The nanobody in this design covers a mixed surface on a ketosteroid isomerase-like protein from Sphingobium boeckii, where helices, strands and loops bring oily side chains together with polar and charged ones. All structures and shifts in binding here come from computation, not experiment.

The target sequence: MPRLGFSCDQSILWRHSMRDAKAQEISDGILQMYRSRDAGFLAKMAADDFVFWDNVSVVEKTVDTIMTEFNQHVGQFESLDATPVRFEPLSDGFLLQYVVQGFVERDESAKDQHVCLIVRLKEGRIARIDEYCDSGG

The starting nanobody: QVQLQESGGGLVQAGGSLRLSCAASGSTSSITAMGWYRQAPGKQRELVAVIRNGITNYADSVKGRFTISRDNAKNTVYLQMDSLRPEDTAVYYCNAVVYVMIRVDYWGQGTQVTVSS

The two are predicted to dock like this:
Amino acid sequence: MPRLGFSCDQSILWRHSMRDAKAQEISDGILQMYRSRDAGFLAKMAADDFVFWDNVSVVEKTVDTIMTEFNQHVGQFESLDATPVRFEPLSDGFLLQYVVQGFVERDESAKDQHVCLIVRLKEGRIARIDEYCDSGG
Amino acid sequence: QVQLQESGGGLVQAGGSLRLSCAASGSTSSITAMGWYRQAPGKQRELVAVIRNGITNYADSVKGRFTISRDNAKNTVYLQMDSLRPEDTAVYYCNAVVYVMIRVDYWGQGTQVTVSS
């Protein structure tokens, strides 16, 4: 924490830097869920009023629901990774664009799925994720 | 995991009809779409029909002849195939799509449809 006596401009920049650092940490954790095949990070970071929504299922989900569903189905992939494309801090959260790369040997296809998340944070916790993705066709 | 079981294939004469069924079991709450694909020997697997949230899409080659429908209570999808032609001969595969921050496809074992002239 910076000391008292910072100029107004320096105090504002320090608070923005700390907010952005937390947002970046949460962004990194989301990408890591694909690599570990475990969405438990969402449960750790969820605010009490957490909501997940995506443009494919169009159903609002609790953290327990999305974590359980993710963990039930990602075992199908022989390799699974997520590569960041763009991170933009926002006043109440962040925008994250990334590509998910998954391979299933039976299908012999390495399809890239492009994802954009709009994440709202509340007191350093995830209050809402809105996911927009290319459903692949 | 999702398991898919097709039924209803067989031999039929040109101009005839068949109805395929595919029942999904297992972790089905996350299924966002179901559909049918077909594959003739030596050819690529091709989309026949898909249903998502009541909205249907068909391959051009089957429009007006095939109808996909879904019974959500039974997690079962149907393909009504009318005015069958010899070129419809293929193994028909049921597909279910799950979306959980990534698309996952599940496939049935396939059912043979043979249309004789």

Residues are numbered sequentially along each chain, not by an antibody scheme. Changes are always to the binder, and each variant is built on and compared with the reference, the best design so far.

## Positions 100, 102 and 104

Would V100I, I102L and V104T, all in CDR3, be worth keeping? No, predicted binding declines. I100 trades target H73 for K61 and I66, L102 touches more hydrophobic surface, and T104 trades target F77 for H73. Binder M101 also loses target I66. No single change can be blamed, and the starting design stays.

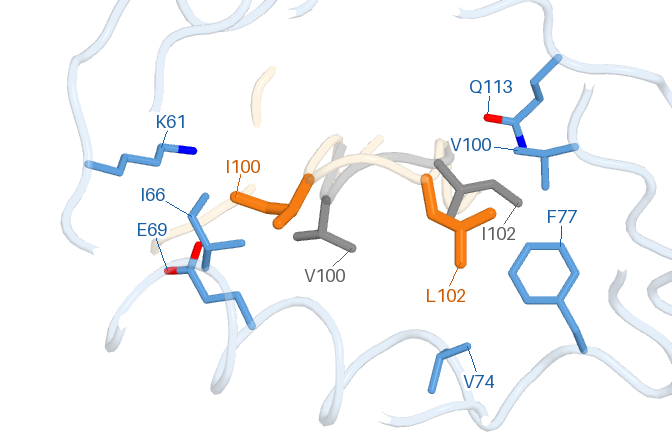
I102L and V100I near target K61, I66, E69, V74 and F77, with old side chains gray, new ones orange and target residues blue. These views use one predicted model apiece and draw its polar contacts as dashes; the text goes by what most predictions agree on, which may be fewer bonds.

## Leucine at 102

Does I102L alone bind more tightly or more loosely? Neither; it is predicted to bind about as well. Isoleucine rests against target F77 and V100, and leucine adds Y34, F70 and L80. The extra contact brings no clear gain, so the change is left behind.

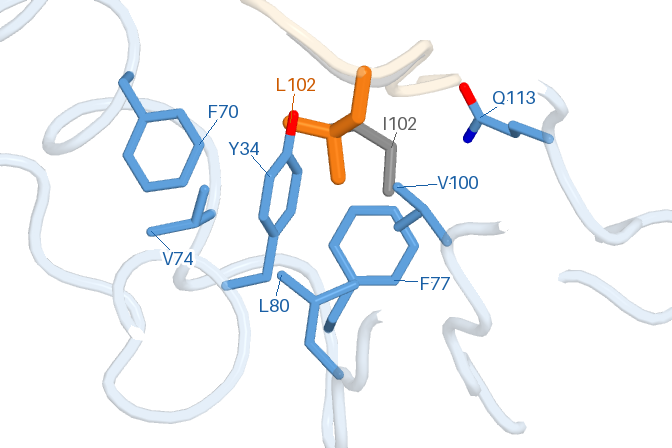
I102L among target Y34, F70, F77, L80 and V100.

## Two arginines

Do R52I and R103L make a better, worse or equivalent binder? A worse one, by prediction. In CDR2, R52 only grazes target V56, and isoleucine makes no lasting contact. In CDR3, L103 keeps the backbone hydrogen bond to target Q113, but its hydrocarbon side chain cannot replace arginine's bond to the S135 backbone. That loss may contribute, and the pair is dropped.

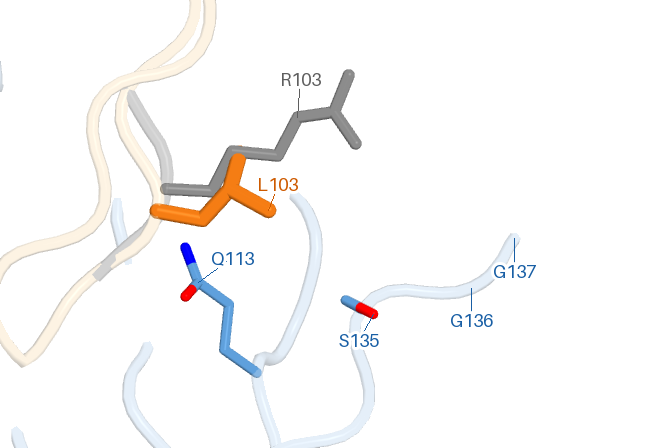
R103L beside target Q113 and S135.

## Positions 30, 99 and 103

Would S30K, Y99P and R103W improve the binder? Probably not; the prediction is far worse, with no reliable bound arrangement. The original residues hydrogen-bond to target E69, Q113, E131 and the S135 backbone. Proline could constrain CDR3 and tryptophan could crowd it, but there are no dependable new contacts to check. The reference stands.

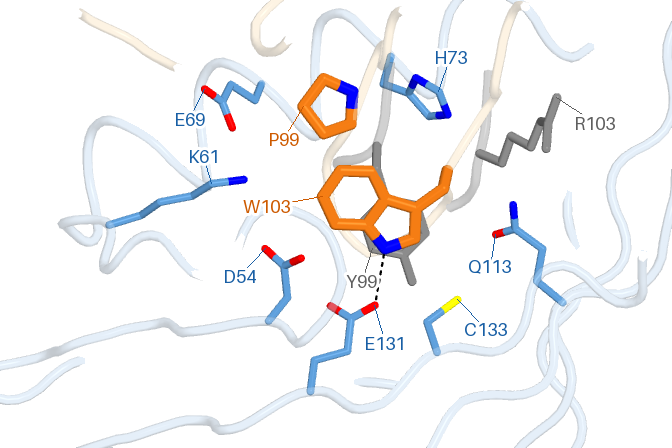
Y99P and R103W with target D54, Q113, E131 and C133.

## Positions 102 and 106

Are I102L and Y106F likely to harm binding? Yes, the modelled pair does worse and is discarded. Binder F106 still lies against target H73 and Q76 but lacks the hydroxyl that bonded to H73. Since I102L alone is about neutral, that missing bond is the likelier cause.

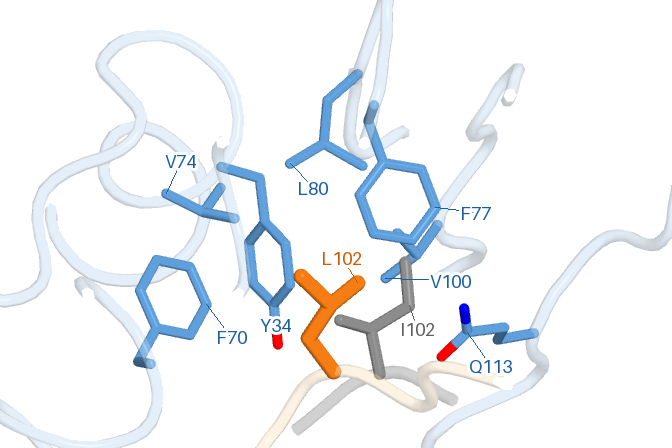
I102L with target Y34, F70, V74, F77 and L80.

## Positions 99 and 103

Do Y99I and R103N hold the target more firmly? No, less firmly in the prediction. I99 keeps target V56 and C133 but gives up D54, Q113 and E131. N103 retains its backbone bond to Q113, while its other bond moves from the target's S135 backbone to that of D134. Either change could be responsible, and neither is kept.

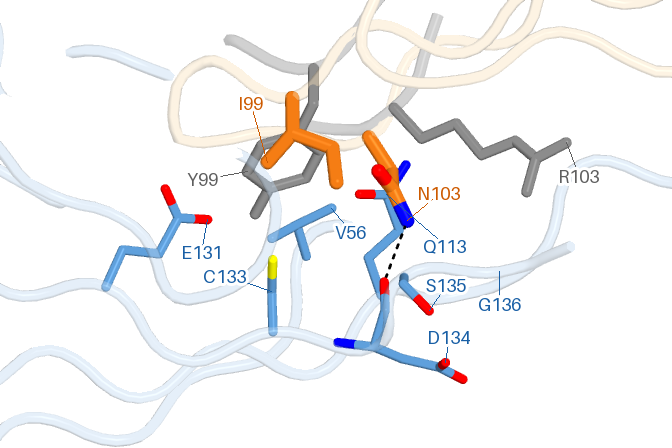
Y99I and R103N near target V56, Q113, C133 and D134.

## Positions 99 and 100

Would Y99N and V100M be worth adopting? No, computed binding falls. N99 touches only target V56. The longer M100 leaves F70 and H73 on the target helix for F52, K61 and I66, while neighboring binder M101 loses I66. The methionine may disturb the loop's fit, though its effect is not isolated.

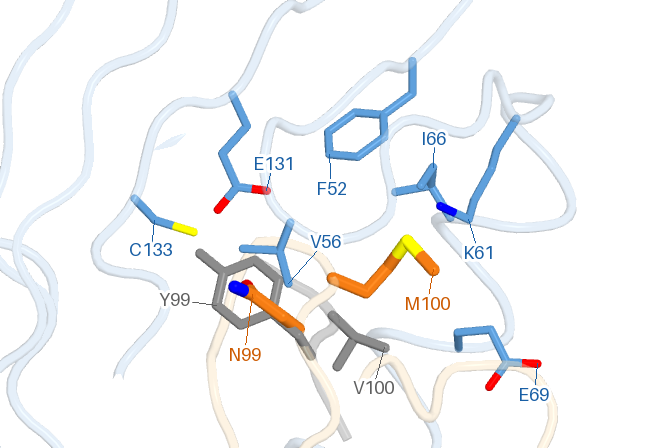
Y99N and V100M with target F52, V56, K61, I66 and E69.

## CDR1 positions 27 and 30

Do S27N and S30A tighten or loosen binding? They are predicted to tighten it, and this variant becomes the reference. S27 only brushes the target helix, whereas N27 settles against Q72 and makes a backbone hydrogen bond to H73. A30 stays against target E69 without serine's hydrogen bond. Closer contact with the helix may explain the gain, which belongs to the pair.

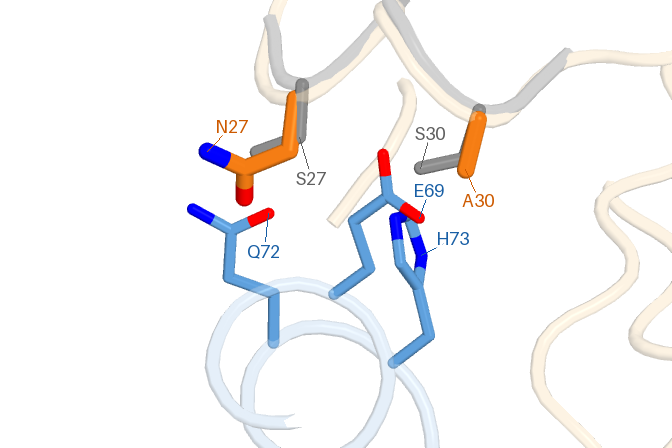
S27N and S30A beside target E69, Q72 and H73.

## Positions 100, 105 and 106

Is the variant with V100I, D105R and Y106G better, worse or equivalent? It is predicted to be much worse and is set aside. I100 again leaves target H73, and R105 reaches target D107 and the G136 backbone. Glycine at 106 gives up tyrosine's packing and hydrogen bonds with target H73 and Q76, a plausible cost given the Y106F variant.

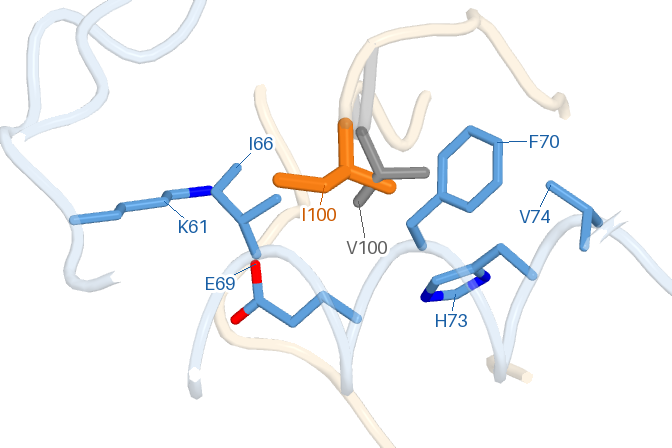
V100I near target K61, I66, E69, F70 and H73.

## Positions 32 and 104

Would T32S and V104G make the binder better? Probably not; the computed result is worse. T32 in CDR1 rests on target V56 and S57, and V104 on Q76 and F77, but their smaller replacements hardly make contact. Binder N27 and A30 also lose their packing on the helix. Trimming these side chains may loosen the fit, so the reference stays.

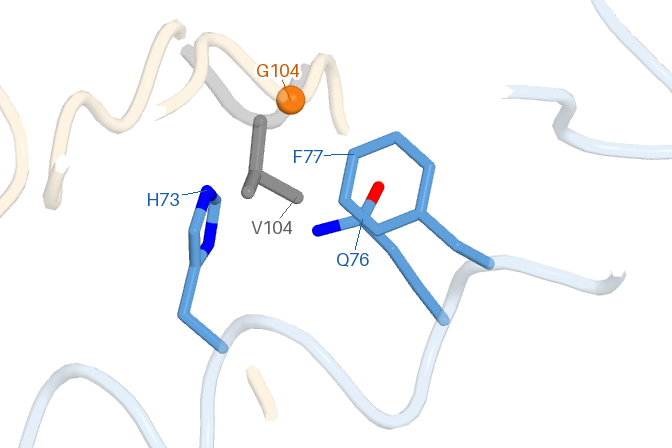
V104G beside target H73, Q76 and F77.

## Positions 98 and 99

Are V98D and Y99I likely to be harmful? Yes, the predicted loss is large, and no convincing complex emerges. Binder V98 normally rests against target H73, where a charged aspartate might be hard to bury. Y99's contacts with the target strands are altered too, so that remains a guess. Both changes are dropped.

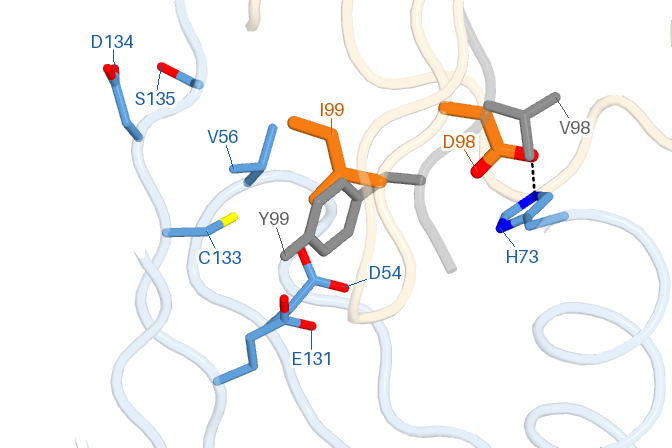
V98D and Y99I with target D54, V56, H73 and E131.

## Tyrosine at 105

Does D105Y leave the target more firmly bound? No, about as firmly, according to the prediction. Both side chains only skim target Q76 and D107. Binder R103 gains a salt bridge to target D134, without a clear benefit, and the change is not carried forward.

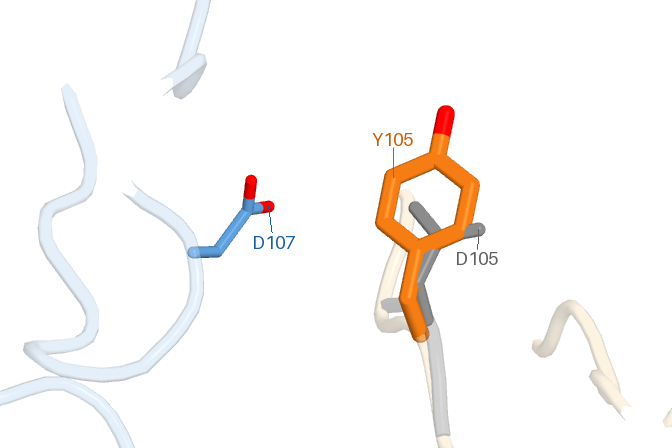
D105Y near target D107.

## Tyrosine at 102

Would I102Y be worth keeping? Yes, predicted binding improves, making this the new reference. Where isoleucine touches target F77 and V100, tyrosine meets Y34, F70, H73, V74, F77 and L80, and hydrogen-bonds to the backbone of F70 and V74. Leucine reaches much of the same surface without a gain, which suggests that the ring's shape, its hydroxyl or both make the difference.

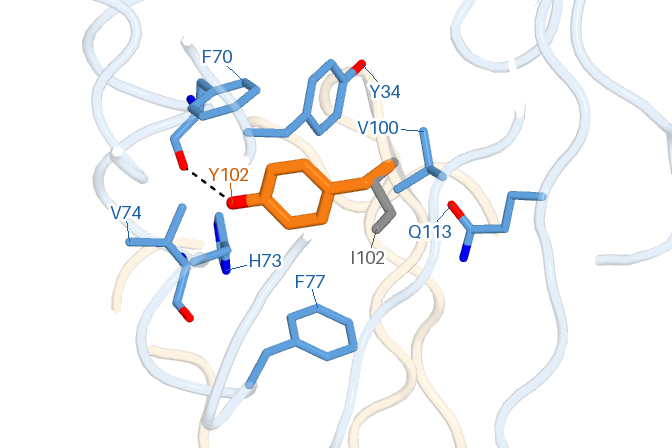
I102Y among target Y34, F70, H73, V74 and F77.

## Positions 52, 53 and 105

Do R52Q, N53R and D105Q bind more tightly or more loosely? More tightly, by prediction, and all three enter the reference. In CDR2, glancing contacts give way to a hydrogen bond from Q52 to the target's V56 backbone and packing of R53 against V58. Q105 only grazes target D107, though it removes a negative charge near that aspartate, and binder W107 now bonds to it. The individual contributions are unknown.

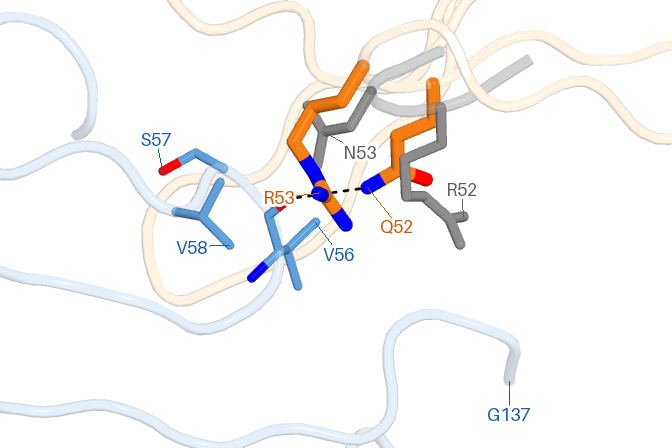
R52Q and N53R beside target V56, S57 and V58.

## Positions 99 and 106

Do Y99N and Y106K give a better, worse or equivalent binder? A far worse one is predicted, with no trustworthy placement on the target. The replaced tyrosines hydrogen-bond to target E131 and H73, respectively. Lysine may be a poor substitute for a ring lying on the helix, but the changes cannot be separated here. Neither stays.

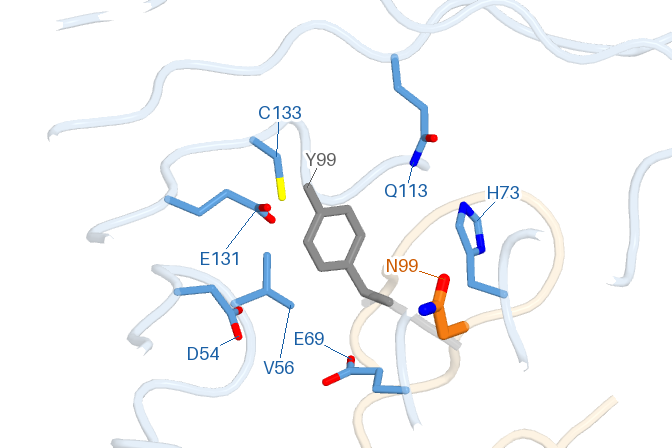
Y99N with target D54, V56, Q113, E131 and C133.

## Arginine at 99

Would Y99R make the binder better? Probably not; predicted binding looks about unchanged, so tyrosine stays. Arginine keeps target V56 and C133 but loses the other packing and the bond to E131. Despite its positive charge, it forms no salt bridge with target D54 or E131.

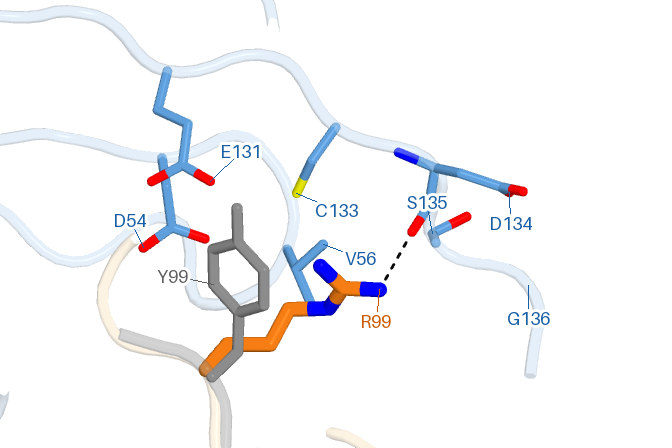
Y99R near target D54, V56, E131 and C133.

## Serine at 99

Is Y99S likely to harm binding? No, it is predicted to be about neutral, and the reference is retained. Serine touches only target V56, so tyrosine's broad contact appears dispensable in this design. That casts suspicion on the accompanying changes in earlier variants at 99, although proline, isoleucine and asparagine are never tried alone.

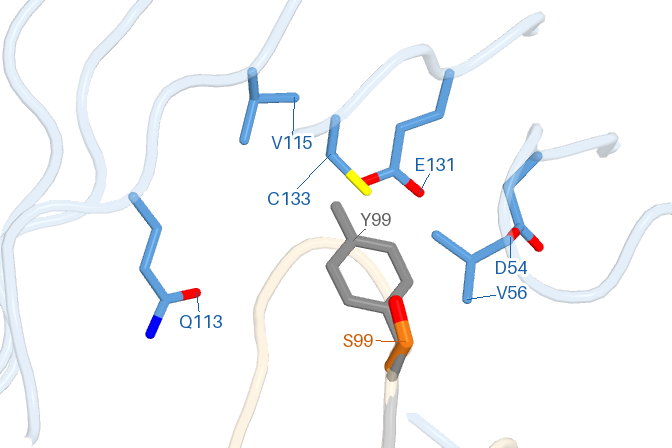
Y99S with target D54, V56, Q113, E131 and C133.

## What this target wants

The best design carries S27N, S30A, R52Q, N53R, I102Y and D105Q, and is predicted to bind far better than the start, with a confidently modelled interface.

Its sequence: QVQLQESGGGLVQAGGSLRLSCAASGNTSAITAMGWYRQAPGKQRELVAVIQRGITNYADSVKGRFTISRDNAKNTVYLQMDSLRPEDTAVYYCNAVVYVMYRVQYWGQGTQVTVSS

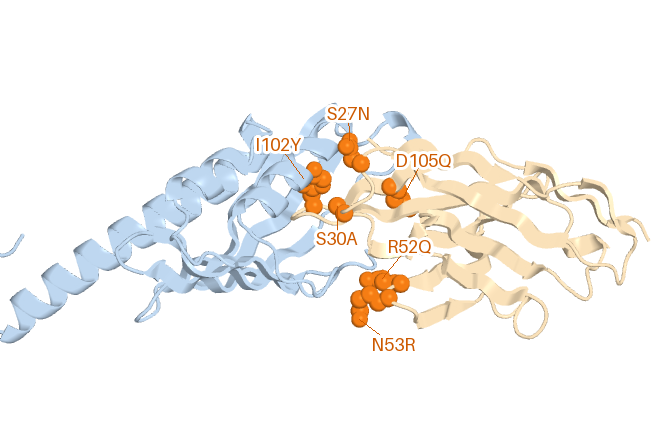
The final complex, with the target pale blue, the binder pale orange and the changed side chains as orange spheres.

The predictions favor a CDR3 fitted closely to the target helix around F70 and H73. The clearest preference is tyrosine at binder position 102, which combines hydrophobic packing with hydrogen bonds to the target backbone. Tyrosine also appears preferable at 106, where its hydroxyl reaches target H73.

The modelled interface further rests on compact, nonpolar valines at binder positions 98, 100 and 104, on M101 among target M33, F52, I66 and F70, and on R103 bonding to target Q113 and S135. Variants replacing those valines or R103 are all predicted to bind worse, though always with other changes present, and M101 is untested. Around this core, the predictions favor N27 with A30 against the helix, and Q52 with R53 against the target's V56 loop, accompanied by Q105.

Binder positions 99 and 105 tolerate some very different side chains. The computed results argue against removing the hydroxyl or ring at 106, shrinking 32 and 104 together, or assuming that more contact alone means a better binder.